The site on the HopJ type III effector protein from Gammaproteobacteria posed a problem of mixed chemistry. Acidic, basic and aliphatic side chains lay close together on its helices, beside loops with exposed backbone, so a binder had to cover nonpolar surface while satisfying polar groups.

Target sequence: MTLDALIAAIETAPDRVEFDDTQQVIEANYRYTPTGFRNGPLENAPGENAGSCRIFAFARRHGLSESQTLHCFGRFYRQDVLSDPTGEGHRNIRQFMQTGWQEIAFDRDPLTPLAM

Starting nanobody (VHH) sequence: DVQLVESGGGLVQPGGSLRLSCAASGFTSFVVAYGWFRQAPGKEREFIGAIRRIGSKTFYAVSEWGRFTISRDNSKNTLYLQMNSLRPEDTAVYYCAAAEVFPLKKPEEYEYWGQGTLVTVSS

Structure prediction before any mutation:
């Protein structure tokens, strides 16, 4: 899947976007640098929750809505989190549902374009 | 590198219309959006609006609703600014710009700039 195809899918069919496809597209197009980030009260050290770090950085770079960003987590959001609203797993997803973009902060941009 | 070339500027009477073009070339795969700005003499660059490279969603400055429309031809990698009901205060150099990262309202948020095209609205 290409970068452009992923962006188009996120806009036209977000409920079909899968976590693994999103990760693979990010890794094919960007160099990931392990980076600390905050998500509301959640502090994530460099290297911690790398999947979430990649998705939030990618989504912010591309100006994705909170809903579009959540769908990039695929079935972790649509199934695991939504089917268990009082659960404790996937803390970065659950926290982002509460506080959104306003409370996401990175120590630096973890993504650098590979094709230069 | 991304290169941007504006065209379509010129002299137009008040109430008239112009369509500006911006041809984008180079390595545009990481561009997330293109923007239009203008700069009147003695003023700072003013954001007009932006359009996504993928999906064609547009964002406008509040003051520009209804008179200016941004569009894009994906097959030609070209953006347009349609300007209607032009007034003397619209006289400015018009710039297109490209960004690799959101947000998209300030000039410093855009990495690539065209040289500009002059629009003069005068009788």

Numbering is sequential along each chain and follows no antibody scheme. Nothing was measured, and all structures and effects on binding were predicted by a model.

## Round 1: S29T/F30R/R53Q

The predicted effect of S29T/F30R/R53Q on binding was strongly negative. Binder F30 in CDR1 had rested against target L3, N29, Y30, P113 and A115, R53 in CDR2 had formed a salt bridge with target D4, and S29 had only grazed target L3. The variant could not be placed reliably. Losing the aromatic packing or the charge pair may have been responsible.

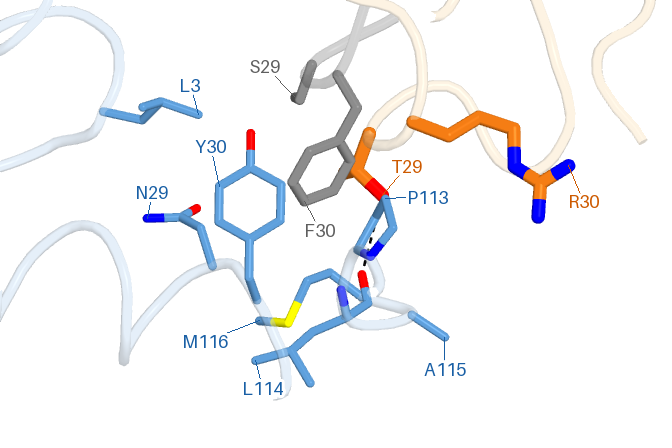
F30R and S29T near target L3, N29, Y30 and P113, with old side chains gray, new ones orange and target residues blue. Throughout, dashed lines are the polar contacts of just the one model drawn; the text goes by what most predictions agree on, which may be fewer bonds.

## Round 2: R52L

Against the parent sequence, R52L likely lost heavily on binding. R52 in CDR2 had paired with target E11 and hydrogen-bonded to the backbone of target H62 and G63. Leucine can do neither, which may explain why no dependable complex emerged.

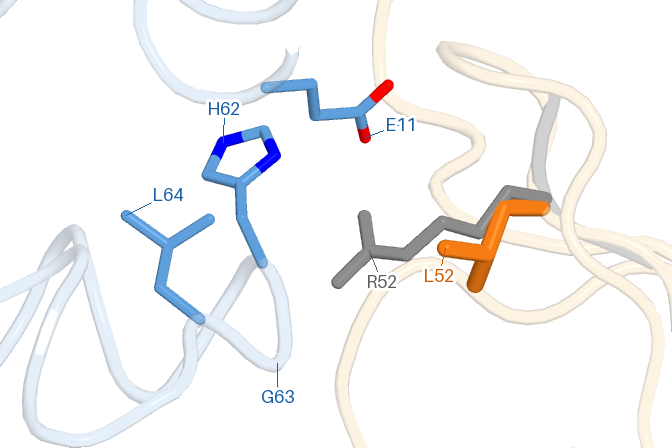
R52L overlaid on the parent pose, near target E11, H62 and G63.

## Round 3: R53F

The R53F variant looked like a far worse binder than the parent sequence in the model. Its placement was uncertain, and phenylalanine could not replace the salt bridge to target D4, suggesting that this acidic spot preferred a cation to a ring.

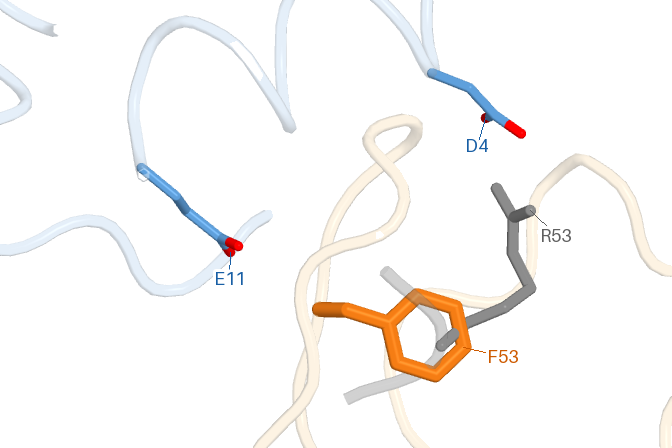
R53F overlaid on the parent pose, near target D4 and E11.

## Round 4: E100L

E100L was expected to leave binding about as it was, and was not kept. E100 in CDR3 had hydrogen-bonded through its backbone to target R61, whereas leucine only brushed that residue. The carboxylate apparently contributed little in this setting.

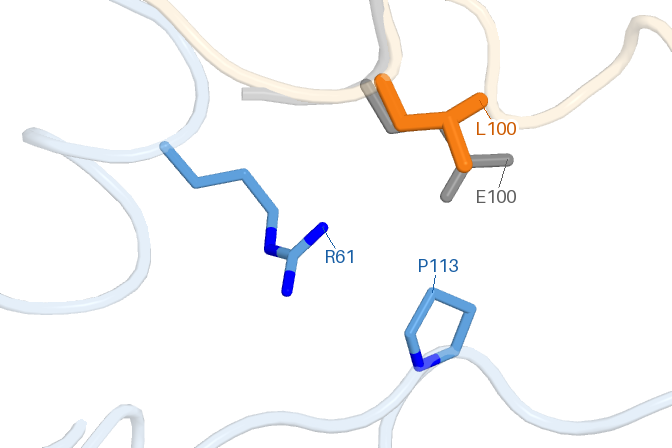
E100L beside target R61 and P113.

## Round 5: V101Y

After V101Y, the nanobody was predicted to bind more tightly, and the variant became the parent sequence. Tyrosine preserved valine's packing against target R61 and added a hydrogen bond to target D109, a plausible benefit of its reach and hydroxyl. Binder E100 also gained a salt bridge to R61, although binder F30 lost contact with target N29 and Y30.

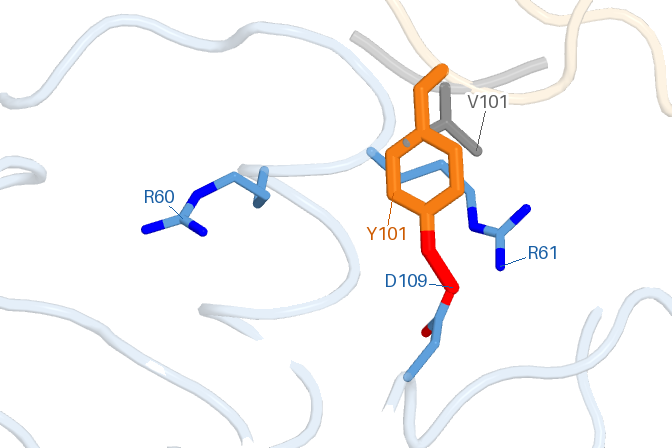
V101Y beside target R60, R61 and D109.

## Round 6: F30M/Y101Q/F102D

With F30M/Y101Q/F102D, predicted affinity fell sharply, and no reliable pose remained. Binder F30 had contacted target P113, Y101 had engaged target R61 and D109, and F102 had made backbone hydrogen bonds with target R61 and G63. Removing three rings probably cost packing, but their shares could not be separated.

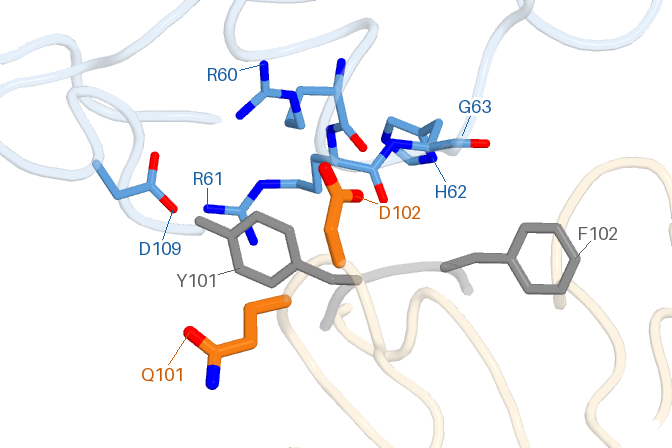
F102D and Y101Q overlaid on the parent pose, near target R61, G63 and D109.

## Round 7: E100L

The computed effect of E100L, now alongside Y101, was strongly negative. The salt bridge and backbone hydrogen bond to target R61 gave way to glancing contacts with target R61 and M116, and binder Y101 lost its bond to target D109. The contrast with round 4 suggested that leucine disturbed an arrangement that had formed with the tyrosine.

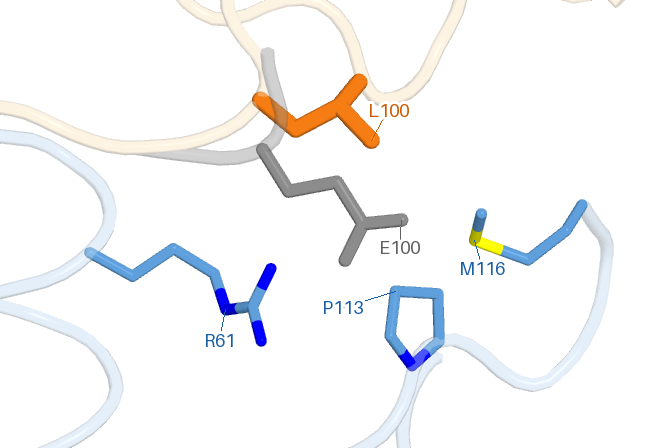
E100L beside target R61, P113 and M116.

## Round 8: V32S

Against the parent sequence, V32S likely tied on binding and was not retained. Serine at this CDR1 position kept valine's contact with target R61 but not with H62. Binder S29 gained a hydrogen bond to the backbone of target L114 while binder R53 lost its salt bridge, so gains and losses may have cancelled.

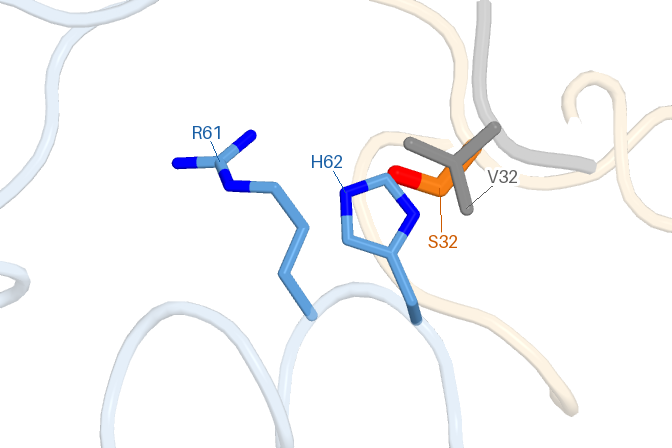
V32S beside target R61 and H62.

## Round 9: F102T

The modelled F102T variant looked like a much poorer binder than the parent sequence and had no trustworthy pose. F102 in CDR3 had bonded backbone to backbone with target R61 and G63. Threonine has the same backbone groups, so the ring may have helped position them.

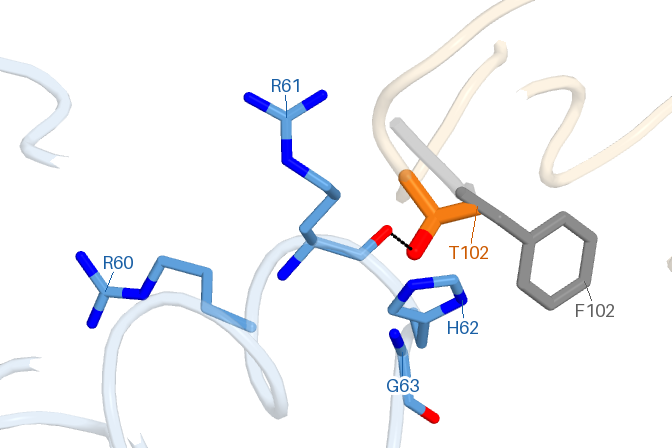
F102T beside target R61, H62 and G63.

## Round 10: F27R

F27R was expected to weaken binding greatly. F27 in CDR1 had only skimmed target M116, and arginine made similarly faint contact with target L114, A115 and M116. Binder V32 and I54 lost some packing, but the local contacts did not explain so large an effect.

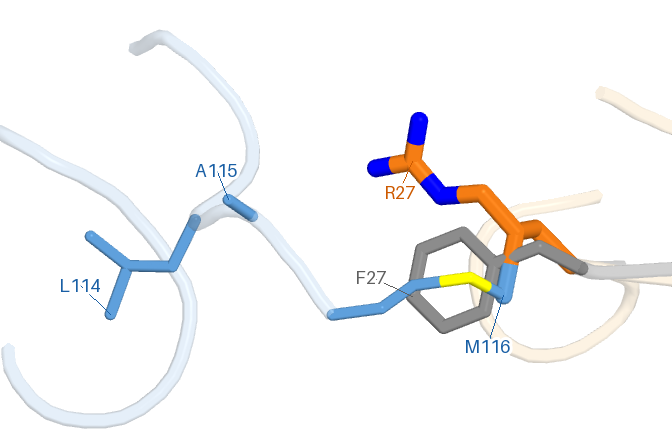
F27R beside target L114, A115 and M116.

## Round 11: V32Y/I54N/Y101Q

After V32Y/I54N/Y101Q, the nanobody was predicted to bind far more loosely, with no settled placement. Binder V32 had lain against target R61 and H62, I54 against target L3, D4 and I7, and Y101 had engaged target R61 and D109. Crowding at position 32, polarity at 54 and loss of the ring at 101 were all possible causes.

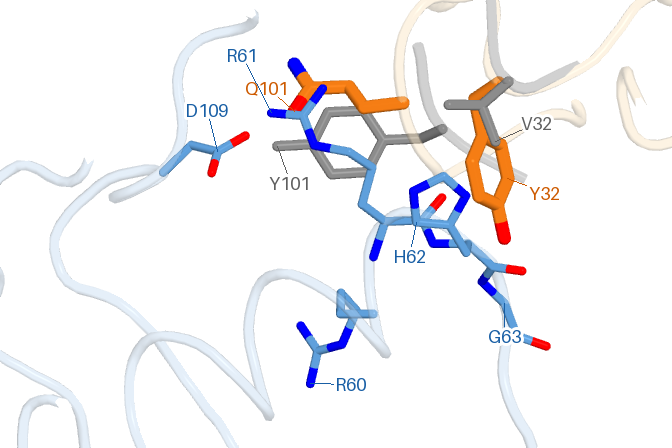
Y101Q and V32Y overlaid on the parent pose, near target R61, H62 and D109.

## Round 12: F30T/R53P/Y112K

With F30T/R53P/Y112K, computed affinity dropped steeply, and the pose was uncertain. Binder F30 had touched target P113, while Y112 in CDR3 had no consistent partner. Proline removed the charge that paired with target D4 and may have distorted CDR2, though its effect was not isolated.

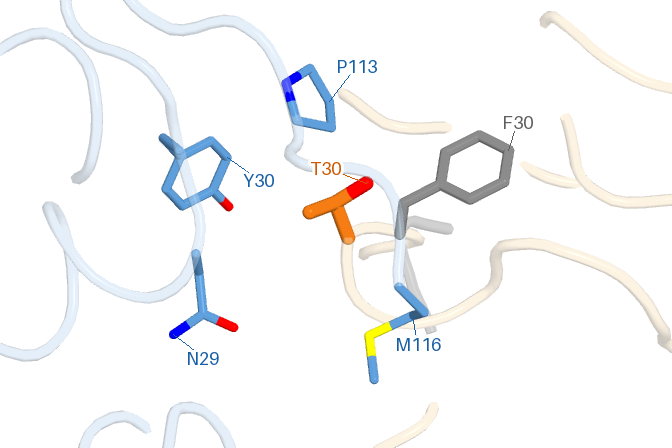
F30T beside target N29, Y30, P113 and M116.

## Round 13: V32S/R52N/P103G

The predicted effect of V32S/R52N/P103G was positive, and all three mutations entered the parent sequence. Binder S32 stayed against target R61 and hydrogen-bonded to target H62. N52 replaced arginine's salt bridge to target E11 with a hydrogen bond, which leucine could not have offered in round 2. Position 103 in CDR3 made no steady contact before or after, though glycine may have relaxed the loop. No single mutation could be credited.

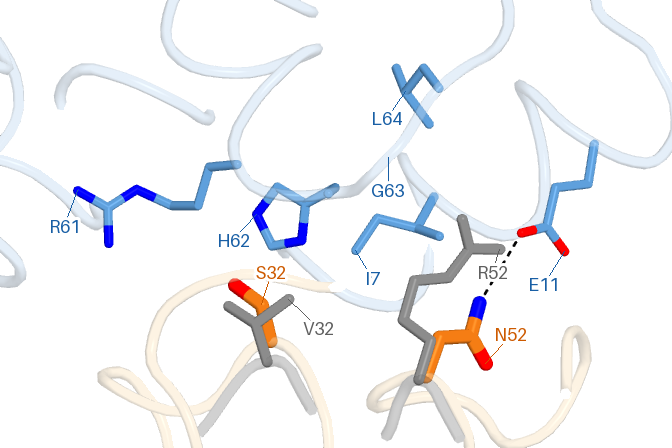
R52N and V32S beside target E11, R61 and H62.

## Round 14: I54G

Against the parent sequence, I54G was predicted to lose by a wide margin on binding. I54 in CDR2 had covered target D4, I7 and A8, whereas glycine scarcely reached target I7 and E11. This helix face probably needed the nonpolar bulk.

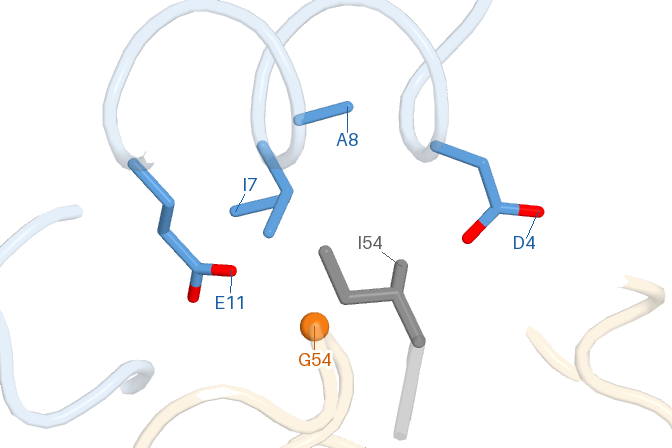
I54G beside target D4, I7, A8 and E11.

## Round 15: S29D

The S29D variant looked like a worse binder than the parent sequence in the model. Binder S29 had hydrogen-bonded to the backbone of target L114, while aspartate merely grazed target L3. Unlike a hydroxyl, a carboxylate cannot donate a hydrogen bond, which may account for the loss.

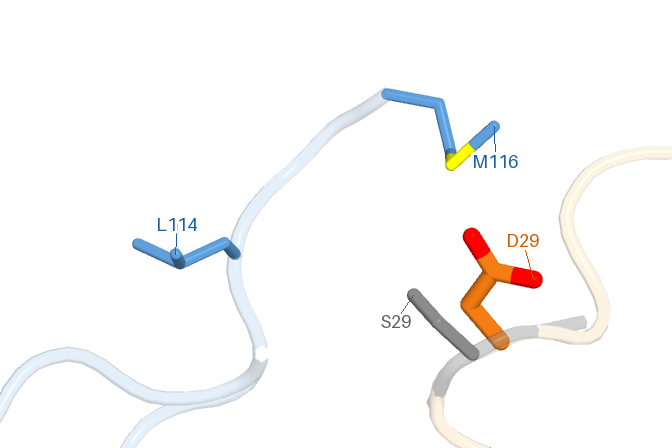
S29D beside target L114 and M116.

## Round 16: V31P

V31P was expected to improve binding greatly and was carried forward. V31 in CDR1 had no steady contact, and proline only brushed target M116. However, binder V2 now packed against M116, T28 paired with its backbone, and binder S29 switched its hydrogen bond from target L114 to target N29. Proline's restricted backbone may have shaped CDR1 to fit the end of the target chain.

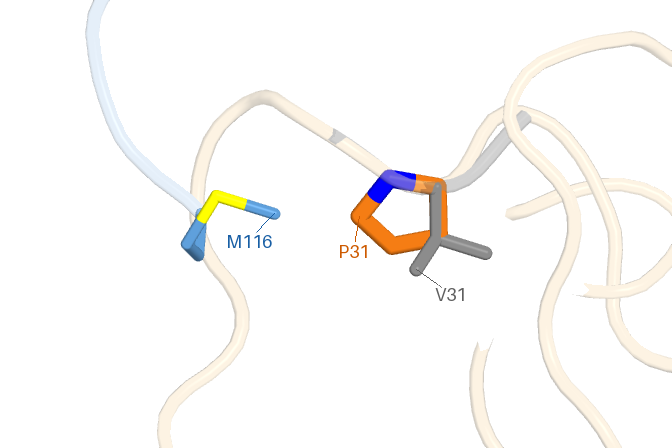
V31P beside target M116.

## Round 17: E100A

With E100A, predicted affinity stayed about level, and the parent sequence was kept. Binder E100 had contacted target P113 and formed a salt bridge with target R61, but lay near the like charge of target D109. Alanine made a backbone hydrogen bond to R61, and relief of that repulsion may have offset the lost attraction.

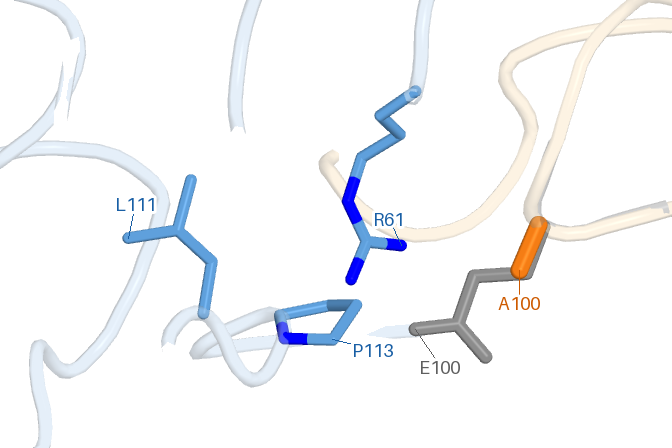
E100A beside target R61, L111 and P113.

## Final design and site preferences

The best design carried V31P/V32S/R52N/V101Y/P103G and was predicted to bind far better than the start, with a confidently modelled interface.

Final sequence: DVQLVESGGGLVQPGGSLRLSCAASGFTSFPSAYGWFRQAPGKEREFIGAINRIGSKTFYAVSEWGRFTISRDNSKNTLYLQMNSLRPEDTAVYYCAAAEYFGLKKPEEYEYWGQGTLVTVSS

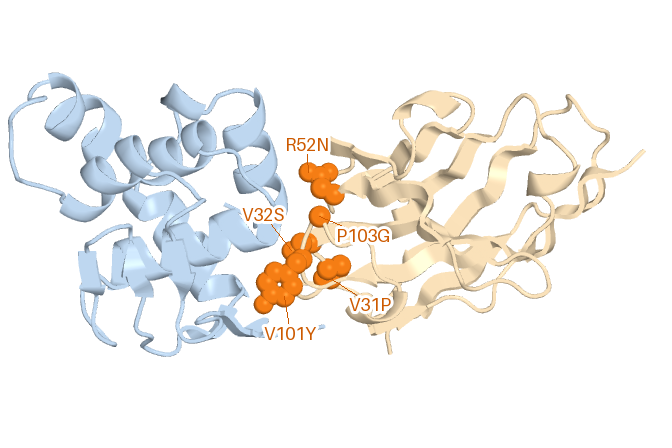
The final complex, with the target pale blue, the binder pale orange and side chains that differ from the start as orange spheres.

In CDR2, the predictions favored a hydrogen-bond donor at position 52 for target E11, arginine at 53 for target D4, and nonpolar bulk at 54 against target I7 and A8. In CDR3, they favored tyrosine at 101, spanning target R61 and D109, and phenylalanine at 102 over target H62 and G63. Position 100 accepted glutamate or alanine. In CDR1, they favored proline at 31, serine at 29 and a small residue at 32, with phenylalanine retained at 27 and 30, although 30 was never varied alone.

The predictions argued against leucine at 52, phenylalanine at 53, glycine at 54, threonine at 102, arginine at 27, aspartate at 29, and leucine at 100 once binder Y101 was present.